Designing a Minibinder for Citrate Lyase Acyl Carrier Protein

The target is the citrate lyase acyl carrier protein from Bacillota. Its site is a mostly helical surface where hydrophobic side chains and threonines lie beside positively charged arginines.

Target sequence: MKLIRNGTCGSLQSNDCLVKVSKNSSNENKIIIESIVKEEFGEEIQEVIVNKLNELDIESCIVEIEDKGALNFTISARVETAIRRAI

The starting binder, 67 residues long: RPRRRRSRTEKVGAQLFKAFTKLVDEQPGTLTEDAWDEALNVFLDLAQSGEITDEDEIIEMLERLLQ

This is the structural model for those sequences.
Amino acid sequence: MKLIRNGTCGSLQSNDCLVKVSKNSSNENKIIIESIVKEEFGEEIQEVIVNKLNELDIESCIVEIEDKGALNFTISARVETAIRRAI
Amino acid sequence: RPRRRRSRTEKVGAQLFKAFTKLVDEQPGTLTEDAWDEALNVFLDLAQSGEITDEDEIIEMLERLLQ
């Protein structure tokens, strides 16, 4: 599926994350992560986001996440909701 | 405690989110983004705390929020 607009979901509250998705000019996904636990969990957060994009059949978007310690299912839900708002 | 050591909470939360989206999509009419966010935020809080563990509890939550 392709994005036709920007999408946003989430907050910067503790244990939450703010996710913004937008169109990518490249035929690939780009994931930009800021997180209070980036050093320890940055690769895991990226894997969660990649897995959700694959599940939704998204091949070309920019995902920007600012994470304040969200659990993986919260990150996944915020990404899915932001995508649903962009397609 | 590390988030990875709570993998049961993570698996249950992910499964419940799929049920949540299905149940909300089955509601009559289309929810506004604000109503969706309110329901989603309550769901995420309850799933994280373990206060919601199955689909029936999501139904009860939605009945209270959406009437």

The binder's second helix lays W36, L40, L44, A47 and Q48 along the target, covering L71, F73, T74, R78 and T81. From its first helix, E10 hydrogen bonds to the target's backbone and F17 rests against target A77 and E80. All structures and outcomes here are computed, with no experiment behind them. Each round mutates the working design, meaning the best one so far.

Would R3N+E10L disrupt binding to the target? Yes, predicted binding is weaker. In the binder's first helix, R3 only grazes target F41, but E10 hydrogen bonds to the backbone of target N72 and F73. Leucine can lean on F73, yet its side chain cannot make those bonds, and the binder shifts. Their loss is a likely cause, though the two mutations are not separated.

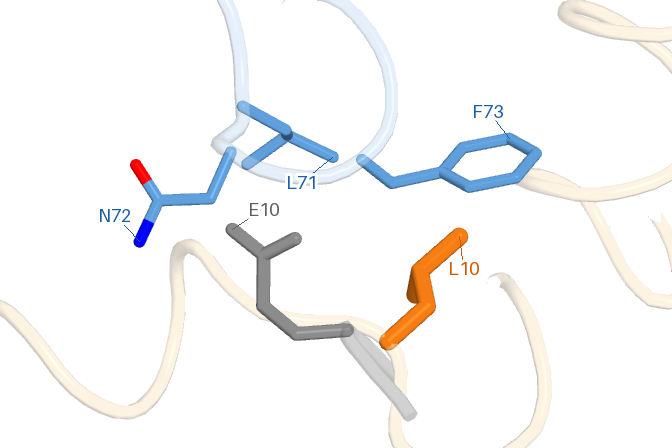
Binder mutation E10L beside target L71, N72 and F73, with the old side chain in gray, the new one in orange and target residues in blue. These views use one predicted model apiece and draw its polar contacts as dashes; a bond that most other predictions lack is treated as absent in the text.

Could R3P give the binder a tighter hold on the target? No, the predicted hold stays similar. Arginine brushes target F41, and proline brushes F41 and E44, so there seems little to lose or gain. The starting sequence remains the working design.

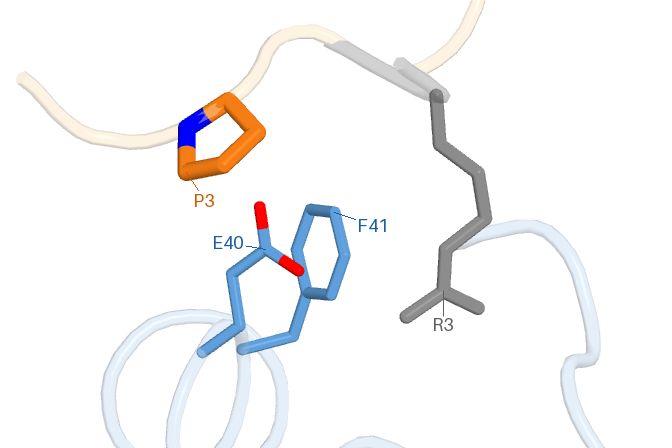
R3P near target E40 and F41, with the old binder laid onto the new pose.

True or false: R4Q+E33K would cost the binder some of its binding. True, much of the predicted binding is lost. Glutamine at binder position 4 gives up a salt bridge with target E44, while lysine at 33, in the second helix, puts a positive charge beside target R85. Lost attraction, new repulsion or both could be responsible.

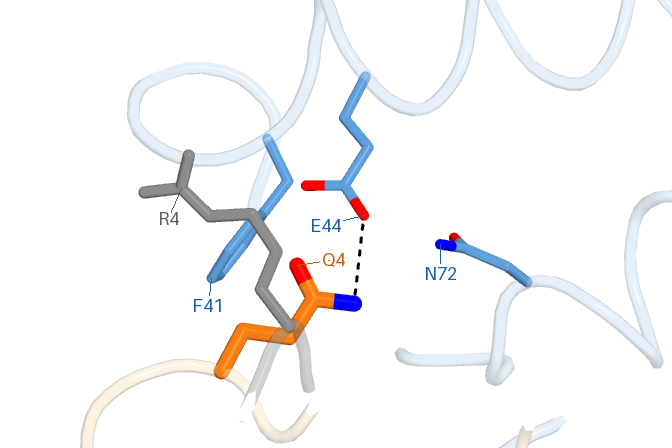
R4Q with target F41, E44 and N72.

Would the L44Q variant hurt the binder's grip? Yes, it is predicted to weaken it greatly. Binder L44 nestles against target F73, T74 and R78, whereas glutamine hydrogen bonds to the backbone of target N15. That bond and new contacts elsewhere apparently cannot replace the hydrophobic packing.

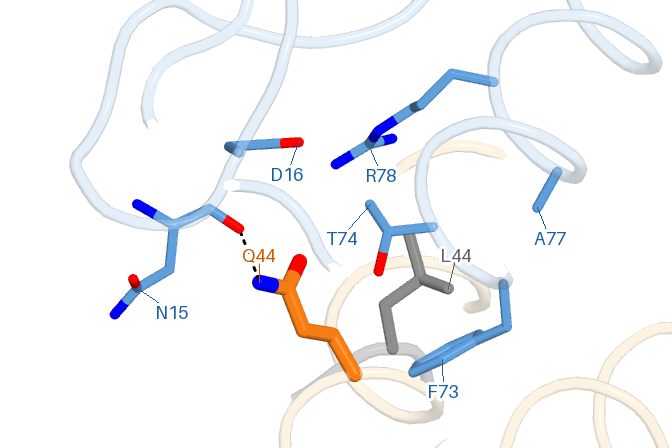
L44Q among target N15, F73, T74 and R78.

Does K18V+L44M undermine what the working design already does well? Yes, modelled binding falls. Valine at 18, in the binder's first helix, drops a faint contact with target E55. Methionine at 44 keeps target F73 and T74 but trades R78 for D16, and binder Q48 leaves target L71. Leucine's branched shape may fit better, although K18V could share the blame.

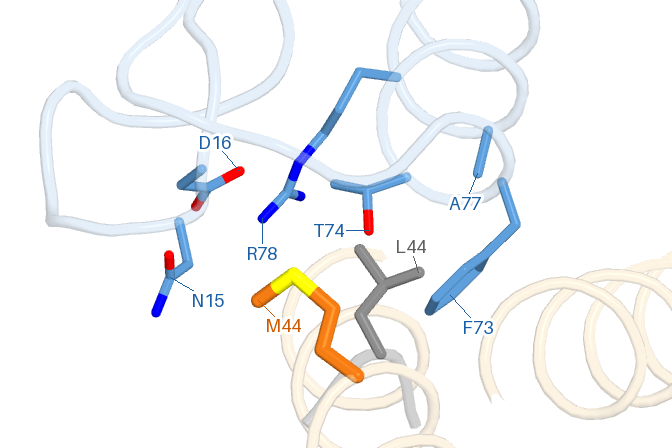
L44M among target D16, F73, T74 and R78.

Should we worry that L40M might wreck binding? Yes, binding is predicted to worsen sharply. Binder L40 sits against target T81, while methionine settles on A77 instead. Binder W36 gains target R84, but E33 loses target R85 and Q48 loses target L71. Both side chains are hydrophobic, so shape probably matters here.

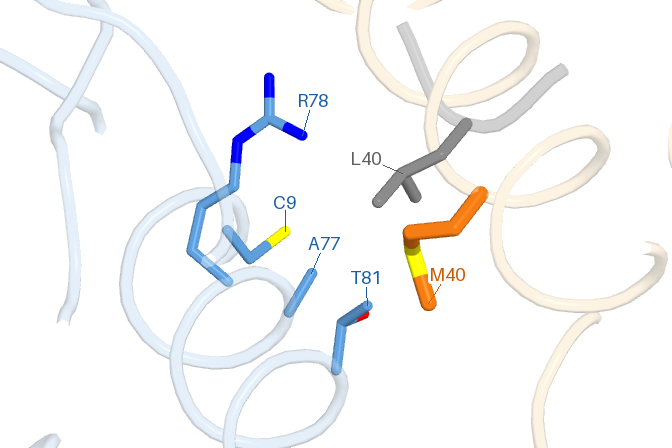
L40M with target C9, A77, R78 and T81.

Would E10Q disrupt binding to the target? Yes, computed binding declines. Like glutamate, glutamine lies against target L71 and N72 and bonds to the backbone of N72 and F73. The charge is gone, but the unchanged contacts do not explain the decline.

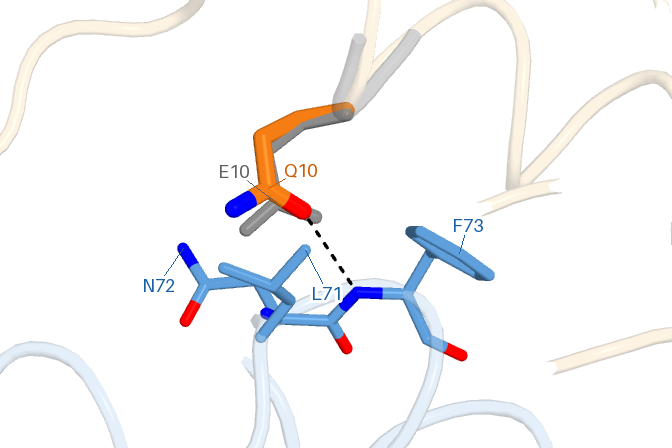
E10Q beside target L71, N72 and F73.

Could L44D+A47E give the binder a tighter hold? No, the predicted hold is far looser. Binder L44 and A47 both cover target F73, and the variant has no reliable placement from which to read new contacts. Burying two negative charges against an aromatic ring would plausibly be costly, since both must shed water.

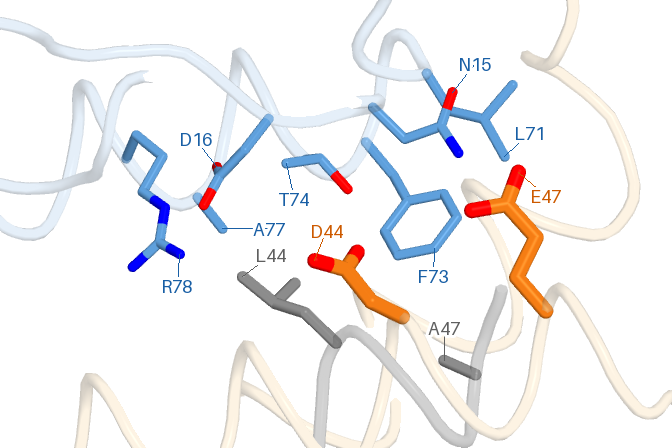
L44D+A47E laid onto the earlier design's pose, near target L71, F73, T74 and R78.

True or false: R1N+E10N would cost the binder some of its binding. False; it gains predicted binding and becomes the working design. Binder position 1, at the tip of the chain, has no lasting contact before or after. N10 lets go of target L71 but keeps the backbone bonds to N72 and F73. A shorter side chain may make those bonds with less flexibility to lose, though R1N could also contribute.

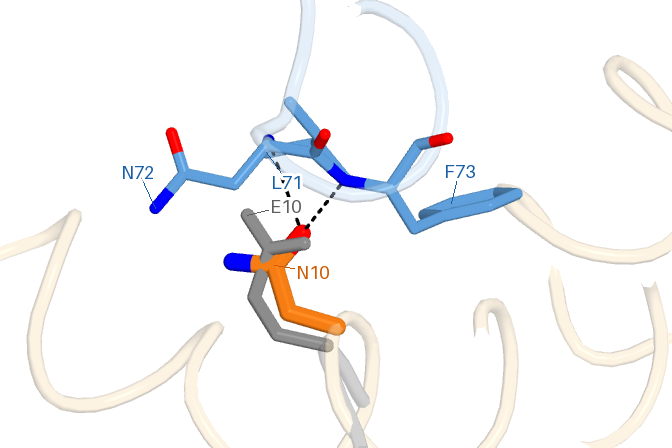
E10N beside target L71, N72 and F73.

Would the R3P+R4P variant hurt the binder's grip? Yes, it is expected to weaken binding. In the working design, R3 now rests on target F41 and R4 has no stable partner. Neither proline engages the target. The binder shifts, and although its R8 picks up target E44 and N72, N10 loses its bonds to the target's backbone. Proline restricts the backbone and may reshape the start of the first helix.

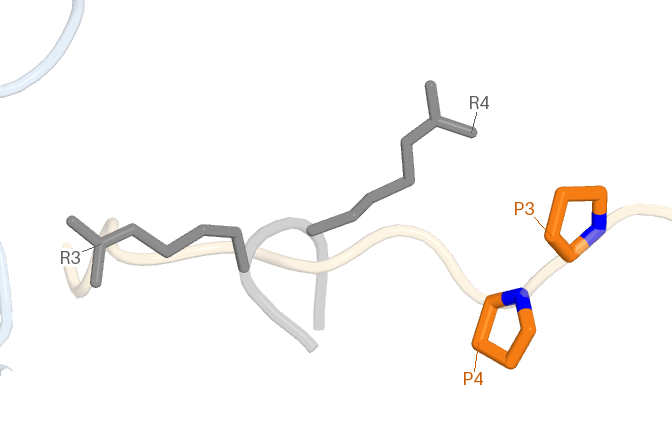
R3P+R4P, with the old binder laid onto the new pose and no target residue close enough to draw.

Does N41D+A47V undermine the working design? No, it keeps pace in the prediction, but is not carried forward. In the binder's second helix, aspartate turns N41's hydrogen bond with target R78 into a salt bridge, and valine meets target F73 as alanine does. Both seem tolerated, unless their effects cancel.

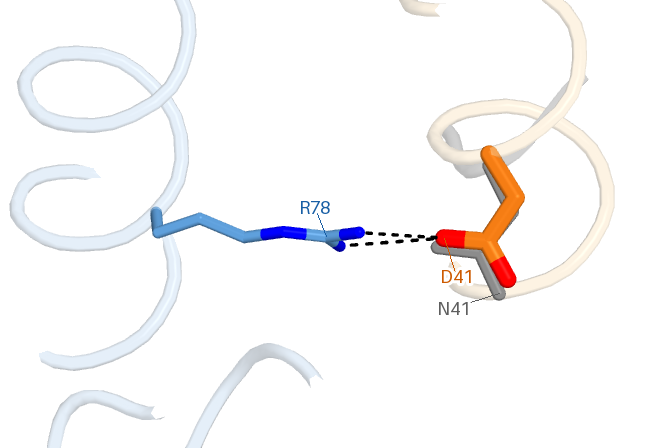
N41D with target R78.

Is there reason to fear that G13S+L40M might wreck binding? Yes, predicted binding is far worse. G13, in the binder's first helix, lies just within reach of target F73, and L40 covers target T81. The variant cannot be placed with confidence. Serine may crowd F73, but L40M does great harm alone in an earlier round, so serine's part is unknown.

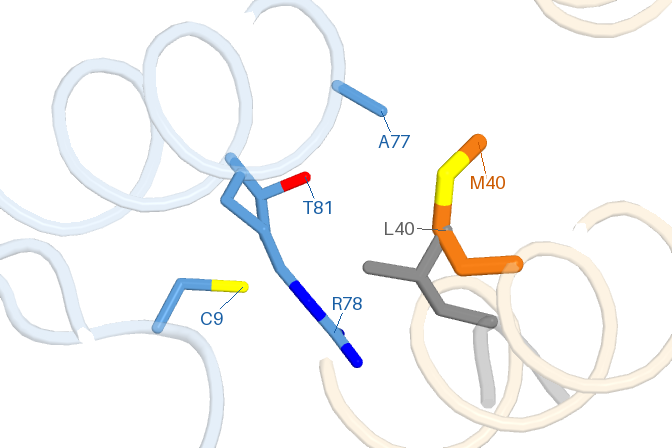
L40M near target C9, A77, R78 and T81.

Would R4P by itself disrupt binding? Yes, modelled binding weakens. Neither residue at binder position 4 holds the target, yet the binder moves, and N10 merely rests on target F73 instead of bonding to the backbone of N72 and F73. This suggests that a mutation can disturb an anchor from a distance.

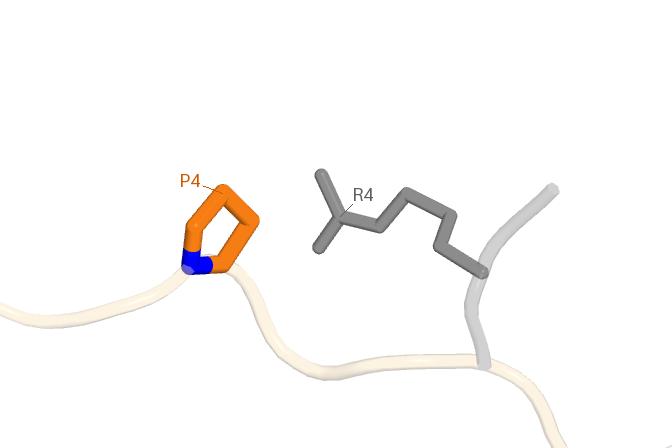
R4P, with the old binder laid onto the new pose and no target residue near enough to show.

Could W36F give the binder a tighter hold? Yes, a tighter hold is predicted, and W36F joins the working design. Phenylalanine in the second helix covers target T81 just as tryptophan does, while binder D25 loses its salt bridge with target R84. The smaller ring may seat more comfortably, but the contacts alone do not explain the gain.

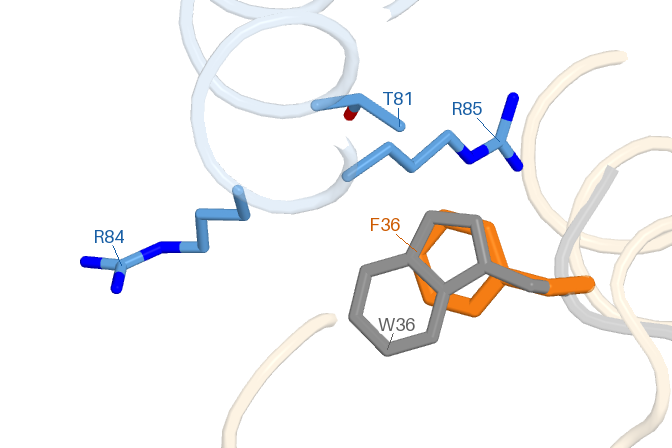
W36F with target T81, R84 and R85.

True or false: R3P would cost this working design some of its binding. True, predicted binding drops. Neither arginine nor proline keeps a contact here, but the binder shifts and its L44 slips off target R78. The same mutation is neutral in the starting design, so its effect appears to depend on the rest of the sequence.

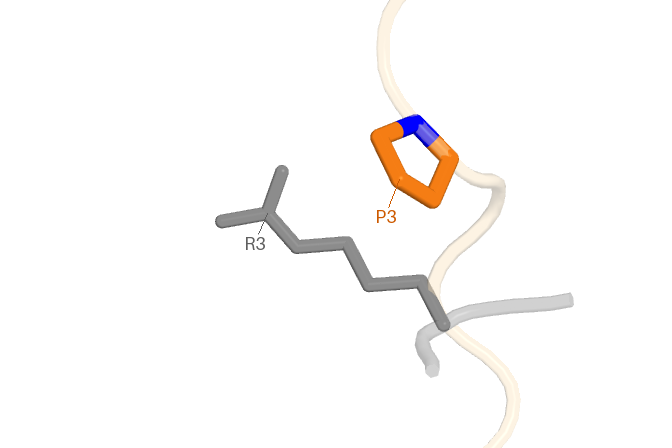
R3P, with the old binder laid onto the new pose and no target residue within drawing range.

Would the I59L variant hurt the binder's grip? No, binding is expected to hold steady. Position 59 lies in the binder's third helix, and neither of these similar hydrophobic residues engages the target. The working design stays as it is.

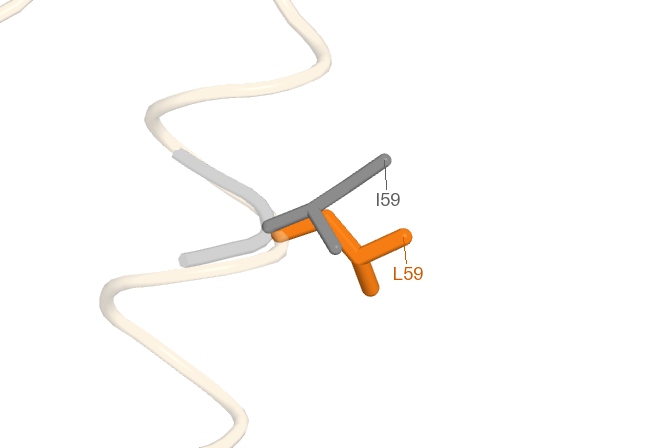
I59L, with no target residue close enough to draw.

The best design overall carries R1N+E10N+W36F. It is predicted to bind better than the start, with a confidently modelled interface.

Final sequence: NPRRRRSRTNKVGAQLFKAFTKLVDEQPGTLTEDAFDEALNVFLDLAQSGEITDEDEIIEMLERLLQ

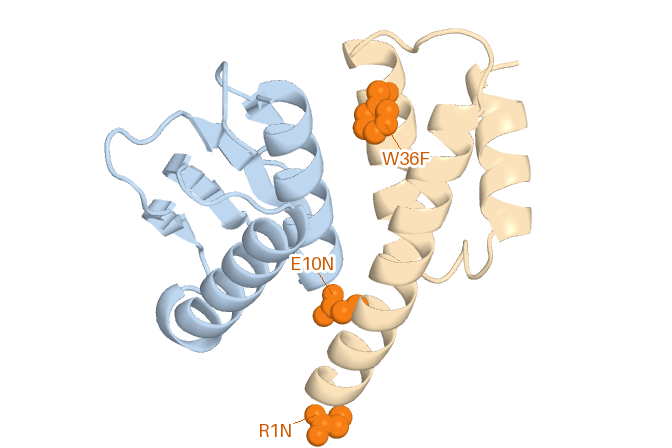
The final complex, with the target in pale blue, the binder in pale orange and the side chains of R1N+E10N+W36F as orange spheres.

For this target, the predictions favor a helix with a closely fitted hydrophobic face. That means leucine at binder position 40 and phenylalanine rather than tryptophan at 36, both against target T81, and leucine at 44 against target F73, T74 and R78. A small nonpolar residue at 47 suits target F73. In the first helix they favor a polar side chain at 10 that bonds to the backbone of target N72 and F73, with asparagine, tested alongside R1N, doing best.

Around this core, binder position 41 meets target R78 as either asparagine or aspartate. Binder F17 covers target A77 and E80, D37 pairs with target R85, and Q48 lies on target L71 and F73, although no round tests those three binder positions. The predictions argue against methionine at 40, polar or charged residues at 44, and prolines near the start of the first helix. Less certainly, they also warn against methionine at 44 and a positive charge facing target R85.